# Changing an antibody Fv against an XRE family transcriptional regulator

The surface covered by this antibody Fv lay on an XRE family transcriptional regulator from Natronospirillum. It was made of helices and their connecting loops, and it mixed charged side chains with hydrophobic patches and exposed backbone.

Target sequence: MDDRKDPTPVDPPKTSFQQRLRTLIGERTVSGFARHVGLSESLVRKYLQGSEPTLSKARQIARRCDVSIDWLAGDQSASRR

Starting binder: VH: QVQLQQSGPELVRPGASVKMSCKASGYTFTNDLMHWVKQRPGQALEWIGMIITGDGYTTLNQKFRGKATLNVDKSSNTAYMQLSSLTSEDSAVYYCARLYDDNNYWGQGTTLTVSS VL: DIQMTQSPASLSASVGETVTITCRASENINDFVTWYQQKQGKSPQLLVYNANNLAEGVPSRFSGSGSGTQFSLKINSLQPEDFGGYFCQHDWDSPRTFGGGTKLEVK

Predicted starting complex, target first:
């Protein structure tokens, strides 16, 4: 999918994880979100550019944001109840 | 600038259901996480759950499964919570809230009284 | 669920005094503790996030500290507007839980 590391502010997400991550960030700053999930700002910016997280990083994001790993990875078609 | 305006107080009978609202303004509602919190007098606050306003994905505290249902109406920038099978234990003030680390905003609360 | 044990439940102090409120988590939550102020009849307001970061507009007489399982909120040189309720919250894991609160009253 994304084999380039040239992010632009308006580029659409290239993966389901990027899309879900953008949703979780919402109107927060990247630095504020990174602090919330306990990751470096630079790592979150790499994810926004299309890098895939390791499983442990995905679990950390999911835990901190009250979502399932399946949803975060883009595998769920409906919200959990 | 950010405002969360909650619906007015409710007085209901045991066994009934109630639906309360939280209208958001001053930000982009469709890309946000909305939380709901219960506060009974003299007790610690309880997190009920959250909803992602963009796609309706919800996560509930297991304690509130079967009790609370969360929804959004994107066209009116309004989040809703329905509480079912009400008992006196459900009498509380309920808050909607945006819980960002350094940008934390709460509604004014909706008081629910469940009385025979 | 992670329990947040807050103490003291109530505290009387005079303007100008320094007070400390504590929260203990039942398991390691790193620094993911938030402190709120709540005046009677009002919604909570953020004071400190991630254990020691002061929220925008909060006076510097407030400070948070701690990590792991032990956390404190300190208020130096109390002002009349500081009396009211205070509570901690963790946001380490689901479900989020809150301390039982501290009522800070004027002596």
């Amino acid at each position: 999918m994304d084999d380039r590391k040239d992010p632009t502010p308006v580029d659409p997400p290239k993966t389901s994880f990027q899309q879900r991550l953008r949703t979780l960030i919402g109107e927060r700053t990247v630095s504020g979100f990174a602090r919330h999930v306990g990751l470096s700002e630079s790592l979150v910016r790499k994810y926004l550019q299309g890098s895939e997280p390791t499983l442990s990083k995905a679990r950390q994001i999911a835990r901190r944001c009250d979502v399932s790993i399946d949803w975060l990875a883009g595998d769920q078609s409906a919200s959990r109840r | 600038q950010v405002q969360l305006q909650q619906s007015g107080p409710e007085l209901v009978r045991p066994g009934a259901s109630v639906k309360m609202s939280c209208k958001a303004s001053g930000y982009t509602f469709t890309n946000d996480l909305m939380h709901w919190v219960k506060q009974r007098p003299g007790q610690a606050l309880e997190w009920i759950g959250m909803i992602i306003t963009g796609d309706g994905y919800t996560t509930l505290n297991q304690k509130f499964r079967g009790k609370a249902t969360l929804n959004v109406d994107k066209s009116s920038n309004t989040a809703y919570m329905q509480l079912s099978s009400l008992t006196s234990e459900d009498s509380a003030v309920y808050y909607c809230a945006r819980l960002y680390d350094d940008n934390n905003y709460w509604g004014q609360g909706t008081t629910l009284t469940v009385s025979s | 669920d992670i329990q947040m044990t807050q103490s003291p439940a109530s505290l009387s102090a005079s303007v100008g005094e320094t007070v400390t409120i504590t929260c203990r988590a039942s398991e390691n939550i790193n620094d993911f503790v938030t402190w709120y102020q709540q005046k009677q009849g009002k919604s909570p307001q953020l004071l400190v996030y991630n254990a020691n970061n002061l929220a925008e507009g909060v006076p510097s007489r407030f400070s948070g500290s701690g990590s792991g399982t032990q956390f404190s909120l300190k208020i130096n040189s109390l002002q009349p507007e500081d009396f009211g309720g205070y509570f901690c919250q963790h946001d380490w894991d689901s479900p989020r839980t809150f301390g039982g609160g501290t009522k800070l009253e004027v002596k």

All structures and outcomes described here were computed, and none was measured in an experiment. Binder residues carry the label VH or VL and are numbered sequentially along each chain, without a standard antibody scheme. Each design was compared with the parent sequence, meaning the best one up to that point.

## Phenylalanine in place of VH Tyr100

Phenylalanine in place of VH Tyr100, in CDR-H3, left predicted affinity about the same. Tyrosine had rested against target Arg28, while the ring without its hydroxyl also reached target Phe33 and His36. The wider contact brought no clear advantage, and the change was not kept.

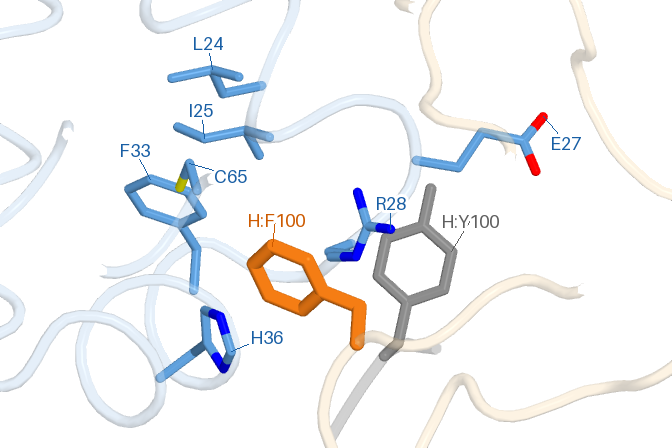
Phenylalanine (orange, new) in place of VH Tyr100 (gray, old), with target residues in blue, including Arg28, Phe33 and His36. Only one of the repeated predictions is pictured each time, with dashes for its possible hydrogen bonds; the text counts only contacts that most of the models share.

## Tryptophan in place of VH Asn31

With tryptophan in place of VH Asn31, in CDR-H1, predicted binding was essentially unchanged. Asparagine had only grazed target Thr23, Gly26 and Glu27. The indole settled against Thr23, but VH Thr28 lost its packing with Glu27 and VL Asp91 its salt bridge to target Arg64. These effects may have cancelled, and the parent sequence stayed.

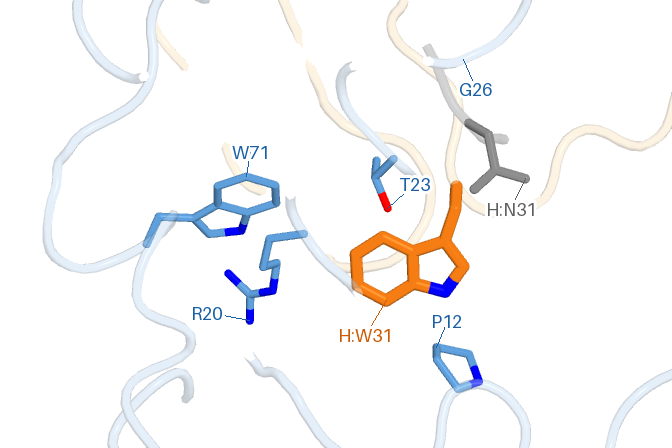
Tryptophan in place of VH Asn31, with target Arg20, Thr23 and Gly26.

## Valine in place of VH Ile52

Valine in place of VH Ile52, in CDR-H2, came out level in the prediction. Both branched hydrophobic side chains lay against target Trp71, so the extra carbon of isoleucine seemed dispensable. Isoleucine was retained.

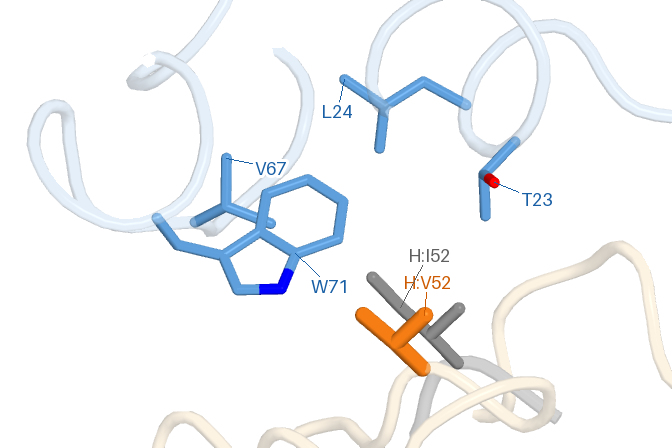
Valine in place of VH Ile52, with target Leu24, Val67 and Trp71.

## Isoleucine in place of VH Thr58

Isoleucine in place of VH Thr58, also in CDR-H2, made no clear difference to predicted affinity. A glancing contact with target Arg81 became firmer packing, but this residue at the very end of the target chain apparently offered little. The change was set aside.

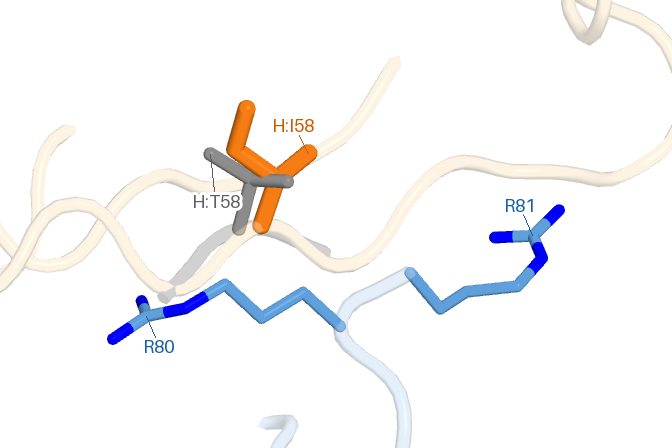
Isoleucine in place of VH Thr58, with target Arg80 and Arg81.

## Tyrosine in place of VL Arg96

Tyrosine in place of VL Arg96, in CDR-L3, gave a large predicted loss and was discarded. Arginine had formed a salt bridge with target Asp66 and a hydrogen bond to the backbone of target Arg64. The design could not be placed reliably on the target, plausibly because a neutral ring could not replace the charge pair.

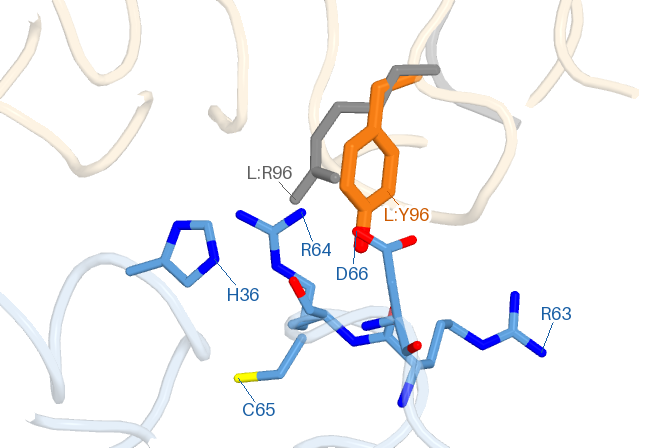
Tyrosine in place of VL Arg96, laid onto the parent's pose, with target Arg64, Cys65 and Asp66.

## Glutamine in place of VH Tyr57

Predicted binding was much weaker with glutamine in place of VH Tyr57, in CDR-H2. Tyrosine had covered target Val67 and Trp71 while hydrogen bonding to the backbone of target Ser68. No dependable pose emerged for the design. Glutamine offered polar groups but probably lacked the necessary packing surface, and tyrosine stayed.

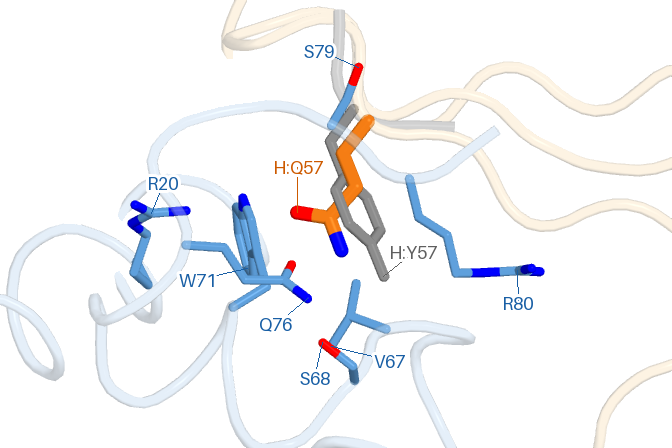
Glutamine in place of VH Tyr57, overlaid on the parent's pose, with target Val67, Ser68 and Trp71.

## Valine in place of VL Tyr49

Valine in place of VL Tyr49, a framework residue, left predicted affinity roughly where it was. Tyrosine had leaned on target Arg35, whereas the shorter valine made no consistent contact. That interaction therefore seemed to contribute little, and the parent sequence was unchanged.

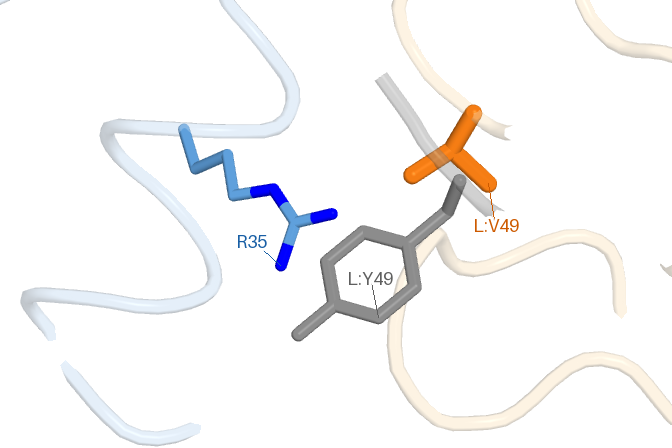
Valine in place of VL Tyr49, with target Arg35.

## Leucine in place of VH Tyr57

Leucine in place of VH Tyr57 came out far behind in the prediction and was dropped. Its pose was too uncertain to show what became of the contacts with target Val67, Ser68 and Trp71. Together with the glutamine design, this suggested that neither polarity nor hydrophobicity alone could replace a flat ring bearing a hydroxyl.

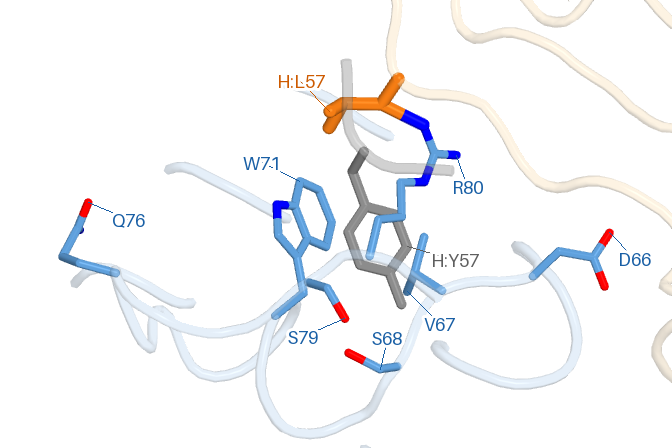
Leucine in place of VH Tyr57, with target Val67, Ser68 and Trp71.

## Arginine in place of VH Asn31

Arginine in place of VH Asn31 produced neither a predicted gain nor a loss. It lay against target Gly26, which asparagine had only brushed, but VH Leu33 lost contact with target Leu24. As with tryptophan, one contact seemed to be traded for another, and the change was not adopted.

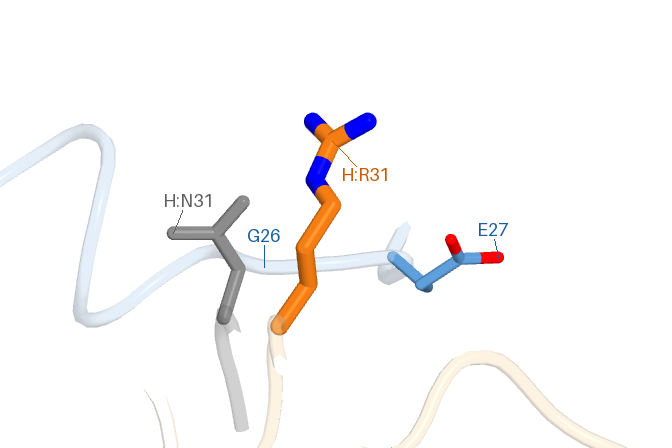
Arginine in place of VH Asn31, with target Gly26 and Glu27.

## Arginine in place of VH Ile52 and lysine in place of VL Asn53

Arginine in place of VH Ile52, combined with lysine in place of VL Asn53 in CDR-L2, was expected to reduce affinity greatly. Isoleucine had touched target Trp71, and asparagine had skimmed target Arg35. The design had no trustworthy pose. A charge on the hydrophobic patch or repulsion from Arg35 could have been responsible, but the changes were not separated. Neither was kept.

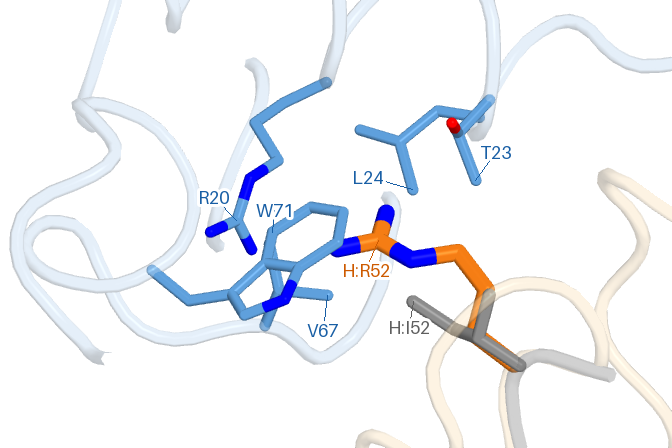
Arginine in place of VH Ile52, laid onto the parent's pose, with target Leu24, Val67 and Trp71.

## Arginine in place of VH Leu33

Arginine in place of VH Leu33, in CDR-H1, gave a large predicted gain. Leucine had simply rested against target Leu24. Arginine hydrogen bonded to that residue's backbone and reached target Cys65, while VH Asn31 gained packing with target Glu27. A long side chain ending in hydrogen bond donors probably suited the available backbone carbonyl. This design became the parent sequence.

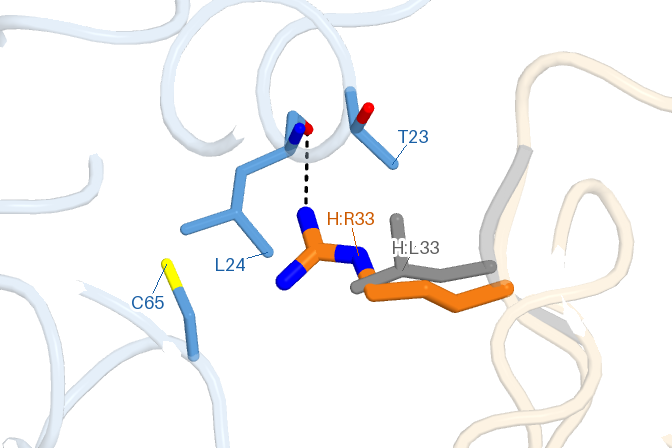
Arginine in place of VH Leu33, with target Thr23, Leu24 and Cys65.

## Leucine in place of VH Asn31 and valine in place of VH Thr58

Predicted affinity was higher with leucine in place of VH Asn31 and valine in place of VH Thr58. Leucine preserved the packing that asparagine now made with target Gly26 and Glu27, but gave up a hydrogen bond to Glu27. At VH position 58, a faint contact moved from target Arg80 to Ser79. These contacts did not explain the gain, and neither change could be credited alone. Both were carried forward.

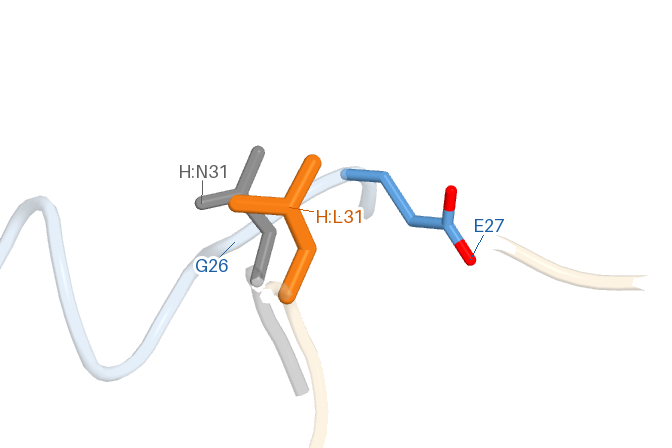
Leucine in place of VH Asn31, with target Gly26 and Glu27.

## Tyrosine in place of VH Thr59

Tyrosine in place of VH Thr59, in CDR-H2, made predicted binding much weaker. Threonine had hydrogen bonded to the backbone of target Asp66, and the design yielded no reliable pose. Tyrosine's hydroxyl, at the far end of a bulky ring, probably could not occupy the same spot. Threonine remained.

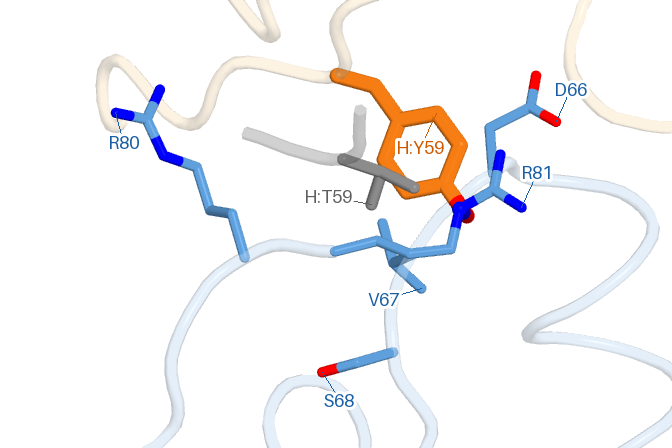
Tyrosine in place of VH Thr59, with target Asp66, Val67 and Ser68.

## Leucine in place of VL Asp91

With leucine in place of VL Asp91, in CDR-L3, predicted affinity was lower. The binder's backbone hydrogen bond to target Arg64 survived, but the salt bridge disappeared. VL Trp92 moved from target Arg63 to Arg64, VL Arg96 gained a hydrogen bond to the Arg64 backbone, and VH Asp101 lost packing with target His36. The missing charge pair was the likeliest cause, and aspartate was retained.

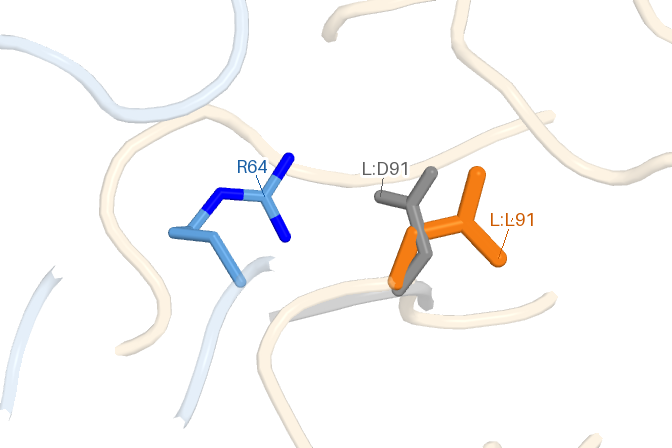
Leucine in place of VL Asp91, with target Arg64.

## Phenylalanine in place of VH Tyr100

On the current parent sequence, phenylalanine in place of VH Tyr100 came out ahead in the prediction and was kept. Here tyrosine had contacted target Arg28 and His36 and hydrogen bonded to the backbone of target Gly32. Phenylalanine gave up that bond and added target Phe33, while VL Trp92 gained contact with target Arg64.

Aromatic packing may have helped, yet phenylalanine had made the same contacts without benefit in the starting binder. Its value apparently depended on the changes adopted in between.

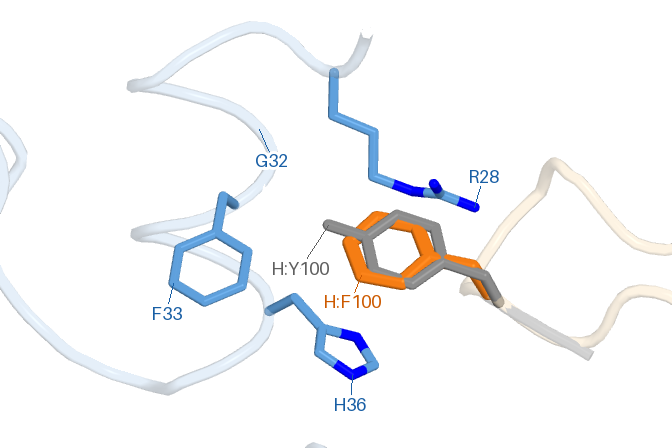
Phenylalanine in place of VH Tyr100, with target Arg28, Gly32, Phe33 and His36.

## Glutamate in place of VL Asp93

Glutamate in place of VL Asp93, in CDR-L3, left predicted binding about equal. Aspartate had packed against target Arg63 in this parent, and the longer acid added a salt bridge. The cost of ordering and desolvating the side chains may have offset that attraction. The change was not retained.

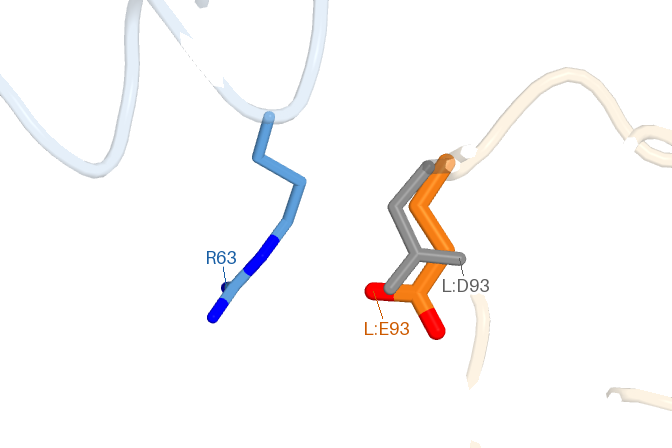
Glutamate in place of VL Asp93, with target Arg63.

## Isoleucine in place of VH Thr59

Isoleucine in place of VH Thr59 was expected to reduce affinity sharply and was rejected. Packing against target Val67 replaced the hydrogen bond to the Asp66 backbone. The pose shifted, and VH Arg33 and VL Ser94 lost their hydrogen bonds to target Leu24 and Asp66, respectively. Like the tyrosine design, this suggested that a small side chain with a hydroxyl helped hold the binder in position.

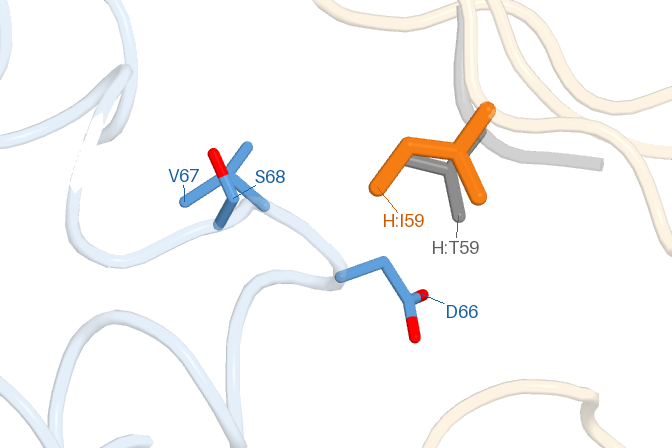
Isoleucine in place of VH Thr59, with target Asp66, Val67 and Ser68.

## Isoleucine in place of VH Val58

Predicted affinity hardly moved with isoleucine in place of VH Val58. Neither side chain engaged the target consistently, and the loss of packing between VL Trp92 and target Arg64 carried no evident penalty. Valine stayed.

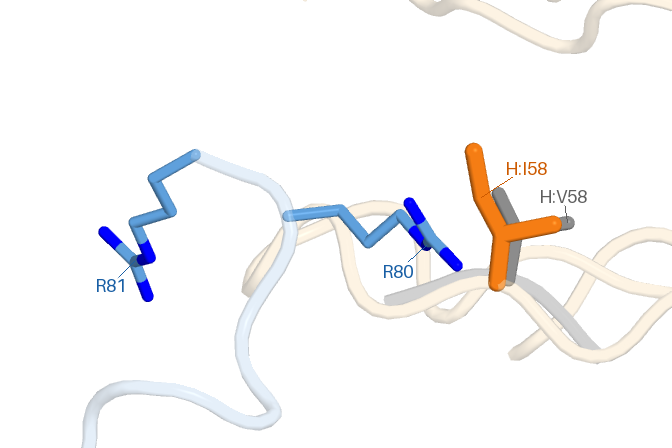
Isoleucine in place of VH Val58, with target Arg80 and Arg81.

## The resulting design

The best design combined leucine in place of VH Asn31, arginine in place of VH Leu33, valine in place of VH Thr58 and phenylalanine in place of VH Tyr100, with VL unchanged. Its predicted binding was much stronger than that of the starting binder, and its interface was modelled with confidence.

Final sequence: VH: QVQLQQSGPELVRPGASVKMSCKASGYTFTLDRMHWVKQRPGQALEWIGMIITGDGYVTLNQKFRGKATLNVDKSSNTAYMQLSSLTSEDSAVYYCARLFDDNNYWGQGTTLTVSS VL: DIQMTQSPASLSASVGETVTITCRASENINDFVTWYQQKQGKSPQLLVYNANNLAEGVPSRFSGSGSGTQFSLKINSLQPEDFGGYFCQHDWDSPRTFGGGTKLEVK

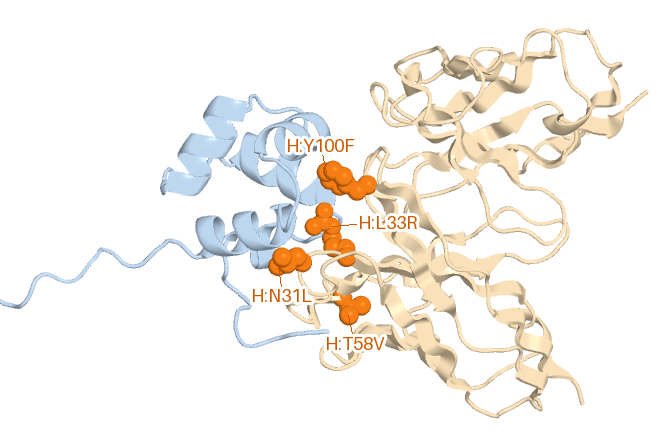
The whole final complex, with the target in pale blue, the binder in pale orange and the side chains that differ from the start as orange spheres.

## What this target wanted from a binder

The predictions favored close chemical matching along the target stretch from Arg64 to Trp71. Opposite charges worked best in CDR-L3, with VL Asp91 facing target Arg64 and VL Arg96 facing target Asp66. In CDR-H2, they favored the small hydroxyl side chain of VH Thr59 at the Asp66 backbone, the ring and hydroxyl of VH Tyr57 at target Val67, Ser68 and Trp71, and a branched hydrophobic residue at VH position 52.

Across the rest of the site, the largest predicted gain came from VH Arg33, a long hydrogen bond donor reaching the backbone of target Leu24. VH Leu31 and Val58 were favored as a pair. With those three present, a plain aromatic ring at VH position 100 was preferred against target Arg28, Phe33 and His36.

The predictions argued against removing the charge at VL position 91 or 96, replacing the ring at VH position 57, enlarging VH position 59, or adding positive charges at VH position 52 and VL position 53 together. Extra contact with target Arg63 or Arg81 brought no predicted benefit.